How does a small helical protein cover exposed hydrophobic side chains without stranding the polar groups among them? The target, an SRPBCC family protein from Actinomycetes, poses this problem with a site built from loops, strands and helix.

Target sequence: MPARVLTNTFHVDAAPEEVFEHLTTPESYIGLSPLVVAVRDVDTSEPGVVRYTSIERFRFLGLKYDNPIAVTLLTEHLAGGLSVRGQVRSPGGVHMGYRFDLSPEAGGTRMDDRLDLSAPWLVVGFAAGQARKVQLARARILAERLSGRSTRGS

Starting binder, an 88-residue minibinder: NDNRPPTKEELEAGRRDFRAIADDNPAGILAHLAQAAAELAGDDDGDPERRRRIRRMMRVMRHMMRRYMEAQENGEDFDEVIDEEIRQ

The target offers an aromatic and aliphatic patch at Phe58, Phe60, Leu61, Leu63 and Tyr65, and another around Val94, Val123 and Phe126, with polar Glu56, Gln130 and Lys133 also in the site. Below, mutations are always in the binder, and three-letter names denote target residues unless marked otherwise. Every structure and binding outcome here is computed rather than measured.

Binder Leu30, in the second helix, rests against Val94 and Val123. What follows from mutating leucine 30 to threonine?

The predicted effect is positive, and this candidate becomes the current lead. Threonine keeps Val123, while binder Asp23 gains a salt bridge to Lys133 and binder Tyr68 loses its hydrogen bond there. A smaller, more polar residue may let the binder settle differently.

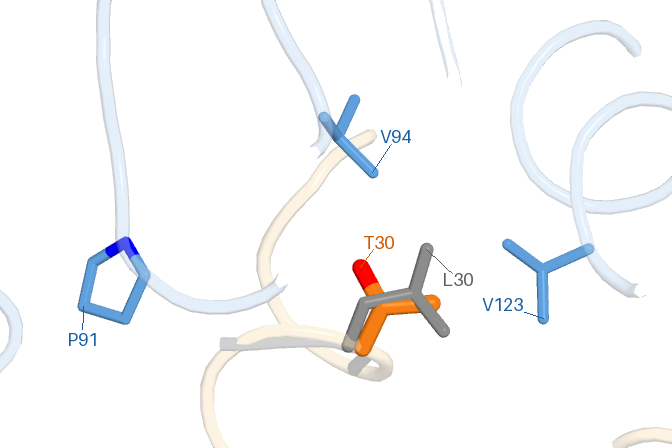
Leucine 30 to threonine near Pro91, Val94 and Val123, with the old side chain gray, the new one orange and target residues blue. The close-ups each come from a single predicted structure, whose polar contacts are dashed; the text follows the consensus of the predictions, so the two can differ.

How does methionine 69 to phenylalanine fare, at a third-helix position touching Phe126?

It scores below the current lead. The new ring finds no stable partner, and binder Tyr68 stops packing against Gln130. Flexible methionine probably fits where a rigid ring cannot.

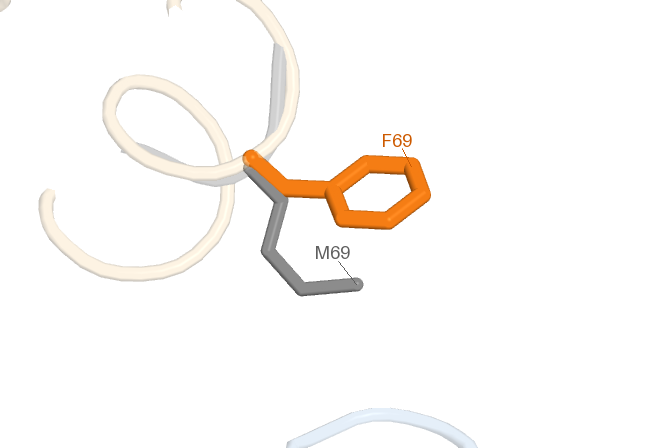
Methionine 69 to phenylalanine, with the old binder overlaid on the new pose.

Binder Arg50, in the third helix, only grazes Leu63 and Tyr65. What does arginine 50 to valine do?

Predicted affinity is much lower. Valine makes no lasting contact, and the distant binder Asp24 loses its hydrogen bond to the Leu35 backbone. Arginine's faint contacts do not explain so large a loss, though valine's poor helix propensity might.

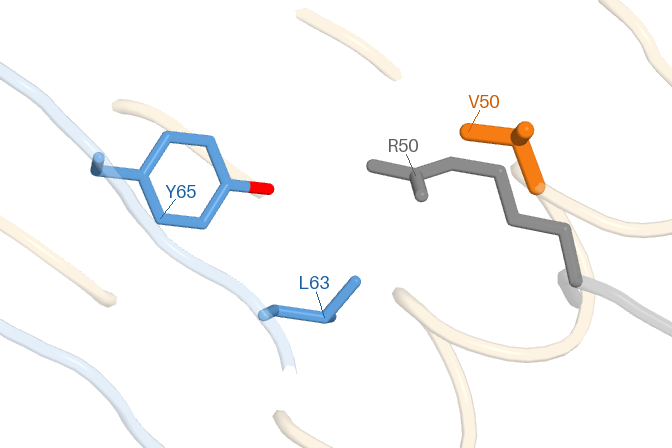
Arginine 50 to valine beside Leu63 and Tyr65.

Binder Asp24, in the first helix, lies along Ser33, Pro34 and Leu35, while binder Pro26, in the following loop, meets Met96, Gln130, Ala131 and Val134. What about aspartate 24 to valine with proline 26 to tyrosine?

This candidate is expected to be a weaker binder. Valine gives up the hydrogen bond to Leu35, and tyrosine trades all of proline's partners for Phe126. Either loss could be responsible.

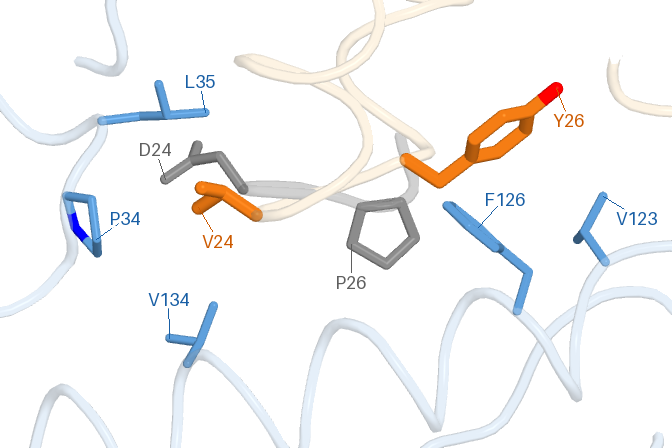
Aspartate 24 to valine and proline 26 to tyrosine near Pro34, Leu35 and Phe126, with the old binder overlaid on the new pose.

Binder Ala27 touches Val94, and binder Met65 touches Phe126. How do alanine 27 to valine and methionine 65 to tyrosine perform together?

The pair is inferior by the score. Valine retains Val94, but tyrosine leaves Phe126 and merely brushes Leu122 and Val123. The added bulk seems to buy no useful packing.

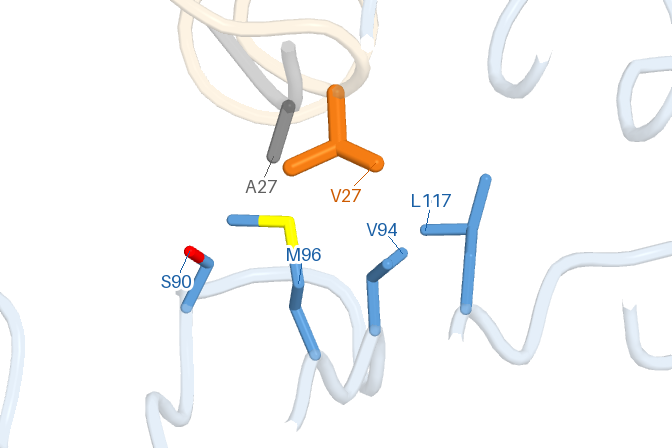
Alanine 27 to valine among Ser90, Val94, Met96 and Leu117.

Binder Ala20 skims Leu35, binder Asp24 bonds to that residue's backbone, and binder Ala36 meets Tyr65. What comes of alanine 20 to isoleucine, aspartate 24 to tyrosine and alanine 36 to isoleucine?

The predicted effect is strongly negative. No reliable binding arrangement emerges, so crowding by the larger side chains is only a guess.

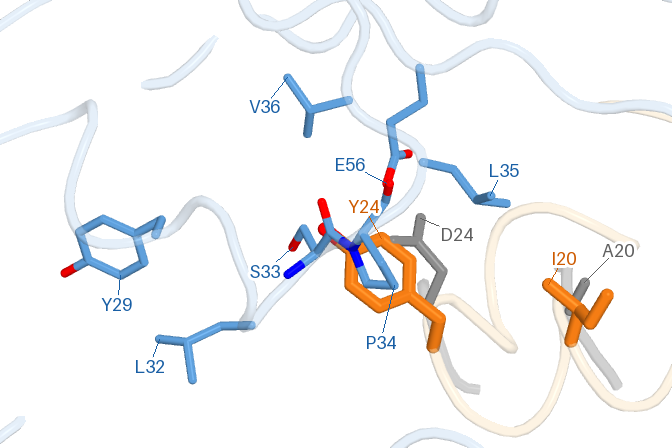
Aspartate 24 to tyrosine and alanine 20 to isoleucine, placed on the earlier pose near Ser33, Pro34 and Leu35.

Binder Phe18, Ile21 and Met57 all contact the target's Phe60, and reach its Phe126, Phe58 and Leu63 respectively. What happens with phenylalanine 18 to methionine, isoleucine 21 to arginine and methionine 57 to leucine?

The candidate scores far below the current lead and cannot be placed with confidence. Burying arginine among aromatic rings is a plausible cost, but the mutations are not separated.

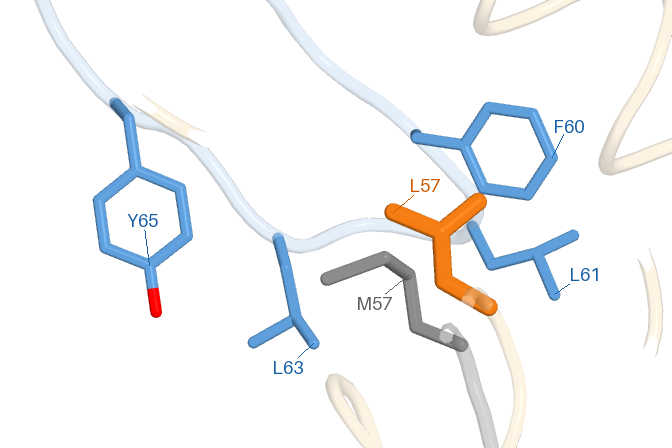
Methionine 57 to leucine, placed on the earlier pose near Phe60, Leu61 and Leu63.

Binder His32 sits against Phe58, Phe60 and Tyr65. How does histidine 32 to arginine fare alongside aspartate 24 to isoleucine, by Leu35, and methionine 65 to tryptophan, by Phe126?

A much weaker binder is expected. The modelled complex is too uncertain to show contacts, although charge in the aromatic patch or excess bulk could contribute.

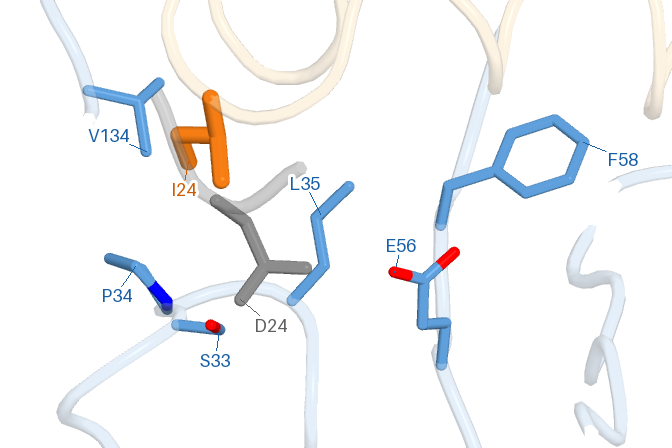
Aspartate 24 to isoleucine near Ser33, Pro34, Leu35 and Glu56.

Besides bonding to Leu35, binder Asp24 lies near the like-charged Glu56. What does aspartate 24 to glutamine do alone?

Predicted affinity is about the same, and the current lead stays. Glutamine keeps Pro34 and Leu35 but drops the hydrogen bond, and the salt bridge to Lys133 disappears. Relief of repulsion may offset these losses.

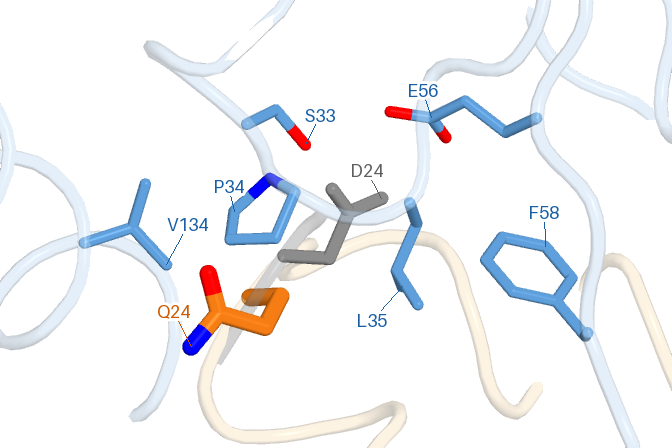
Aspartate 24 to glutamine near Pro34, Leu35 and Glu56.

Binder Phe18 spans Phe60 and Phe126, binder Asp23 pairs with Lys133, and binder Ala34 just reaches Pro91 and Gly92. What results from phenylalanine 18 to tryptophan, aspartate 23 to alanine and alanine 34 to arginine?

The predicted effect is negative. Tryptophan keeps both aromatic partners and arginine remains peripheral, so the lost salt bridge may simply go uncompensated.

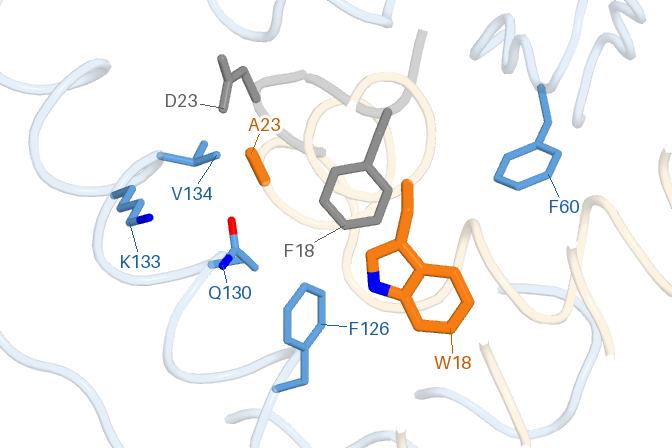
Phenylalanine 18 to tryptophan and aspartate 23 to alanine with Phe60, Phe126 and Lys133.

Binder Asp17, in the first helix, lies against Arg59 and Phe60 and hydrogen-bonds to the Leu61 backbone. How does aspartate 17 to leucine compare?

It is far inferior by the score. Leucine moves to Phe58, and Phe60 exchanges binder Phe18 and Ile21 for binder Glu10 and Ala13. The helix appears to slip, suggesting that the hydrogen bond holds it in register.

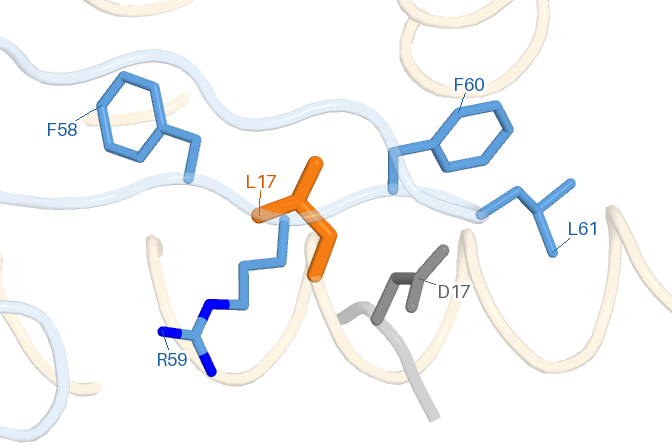
Aspartate 17 to leucine beside Phe58, Arg59, Phe60 and Leu61.

Binder Ile29, in the second helix, leans on Phe126. What follows from isoleucine 29 to tryptophan, together with aspartate 24 to arginine beside Leu35?

Predicted affinity is far lower. Tryptophan shifts to Val123, while arginine loses the backbone bond without pairing with Glu56. One or both may be too large.

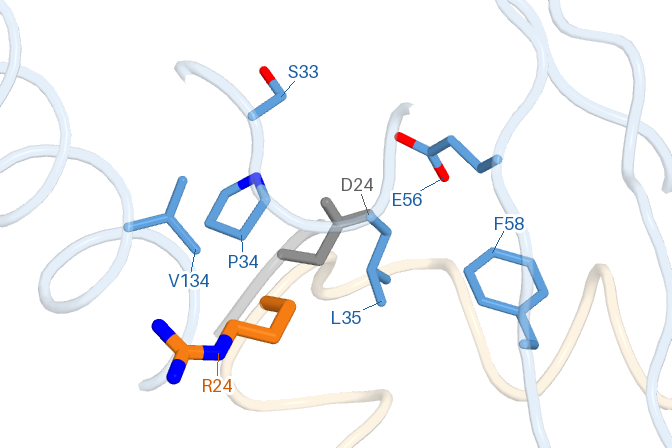
Aspartate 24 to arginine near Pro34, Leu35 and Glu56.

Binder Ile21 and Met57 share the target's Phe60, and binder Ala27 adjoins Val94. What about isoleucine 21 to tryptophan, alanine 27 to tyrosine and methionine 57 to proline?

This combination scores far below the current lead, with no trustworthy placement. Proline may disrupt the third helix, and the large rings may clash.

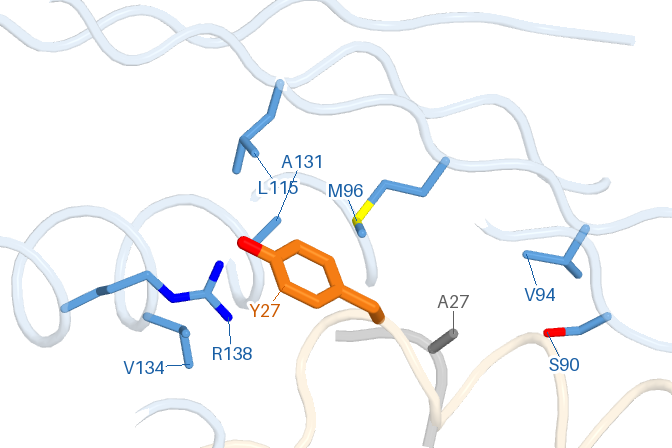
Alanine 27 to tyrosine near Val94, Met96, Ala131 and Val134.

With binder Asp24 still near Glu56 and binder His32 against Phe58, Phe60 and Tyr65, what do aspartate 24 to asparagine and histidine 32 to phenylalanine do?

The candidate is expected to be a stronger binder and becomes the current lead. Phenylalanine keeps the aromatic partners and adds Leu63, while asparagine retains Pro34 and Leu35 and makes a backbone hydrogen bond to Ser33. Better hydrophobic burial and reduced repulsion could both help.

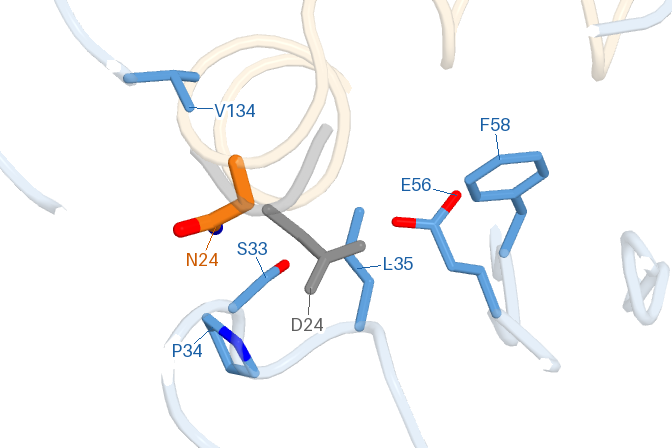
Aspartate 24 to asparagine near Ser33, Pro34, Leu35 and Glu56.

Binder Ile29 touches Phe126, binder Thr30 touches Val94 and Val123, and binder Met65 touches Val123 and Phe126. How do isoleucine 29 to valine, threonine 30 to glutamate and methionine 65 to arginine fare?

Predicted affinity is higher, and all three are carried forward. Each keeps its partners, glutamate adds Gly92, and binder Arg53 bonds to the Leu61 backbone. The long charged residues may pack with their carbon stems while leaving their tips in water, but no mutation can be credited alone.

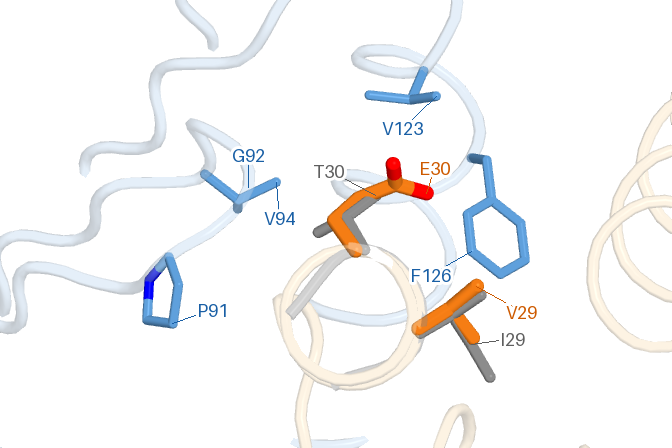
Threonine 30 to glutamate and isoleucine 29 to valine with Gly92, Val94, Val123 and Phe126.

Binder Val29 now rests on Phe126. What is the effect of valine 29 to leucine?

The predicted effect is negative. Leucine still meets Phe126, but binder Arg53 and Met57 lose their links to the target's Leu61. Its different shape perhaps nudges the neighbouring helix.

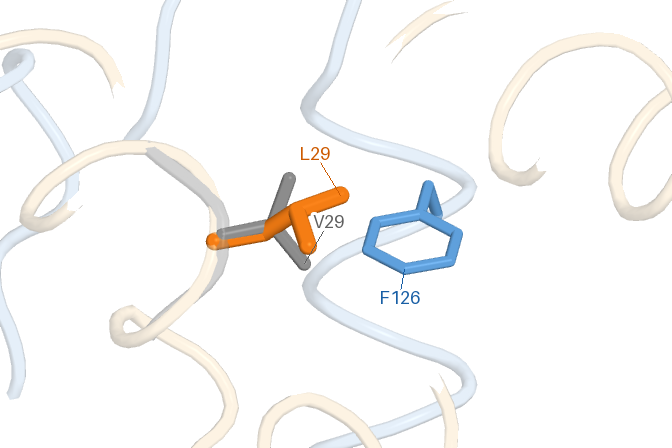
Valine 29 to leucine beside Phe126.

Binder Ile21 contacts Phe58, binder Gln35 contacts Tyr65 and Asn67, and binder Ala36 contacts Tyr65. What comes of isoleucine 21 to glutamate, glutamine 35 to tyrosine and alanine 36 to methionine?

The result is far inferior by the score. Glutamate bonds to the Arg59 backbone, tyrosine bonds to Asn67 and methionine reaches Leu63, yet Tyr65 loses binder Phe32 and Glu39. That disruption, or the cost of burying a carboxylate, may outweigh the gains.

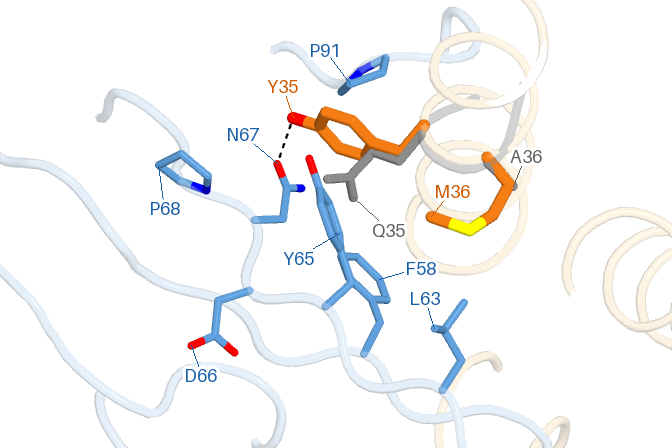
Glutamine 35 to tyrosine and alanine 36 to methionine near Leu63, Tyr65, Asn67 and Pro91.

Binder Val60, in the third helix, lies against the target's Phe60 and Leu61. How does valine 60 to isoleucine compare?

The predicted effect is neutral, and the mutation is not kept. Isoleucine has the same partners, so its extra carbon seems merely tolerated.

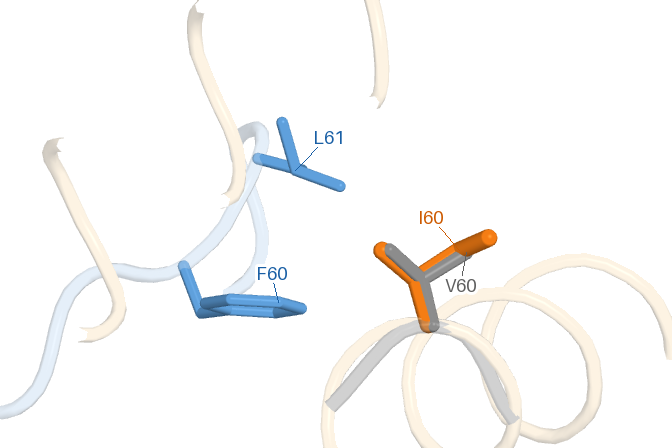
Valine 60 to isoleucine beside the target's Phe60 and Leu61.

The best design therefore carries binder Asn24, Val29, Glu30, Phe32 and Arg65. It scores far above the start, and its interface is confidently predicted.

Final sequence: NDNRPPTKEELEAGRRDFRAIADNNPAGVEAFLAQAAAELAGDDDGDPERRRRIRRMMRVMRHMRRRYMEAQENGEDFDEVIDEEIRQ

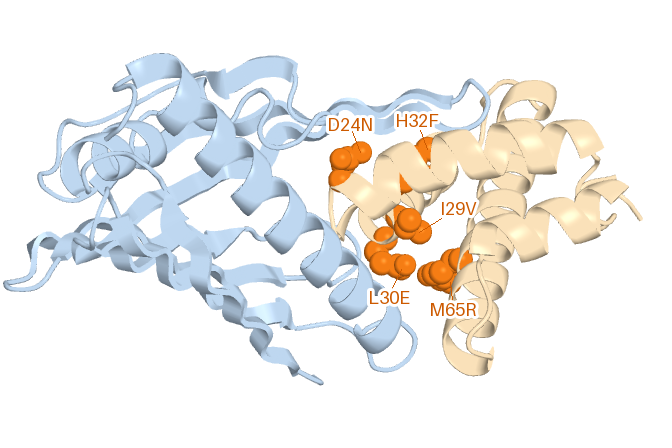
The final complex, with the target pale blue, the binder pale orange and side chains that differ from the start as orange spheres.

Against this target, the predictions favor hydrophobic cover for the patch from Phe58 to Tyr65, supplied by binder Phe32, Ile21, Met57 and Val60. They also favor polar anchors: binder Asp17 at the Leu61 backbone and, less certainly, binder Asp23 at Lys133 and a neutral amide at binder position 24. Around Val94 and Phe126, the preferred combination has compact residues at binder positions 26, 27 and 29 and flexible ones at 30, 65 and 69, with charge accepted at 30 and 65.

The predictions disfavor leucine at binder positions 17 and 29, valine at 50 and phenylalanine at 69. Charge at 21 or 32 and large rings at 26, 27, 29 or 65 also look best avoided, although that evidence comes only from combined mutations.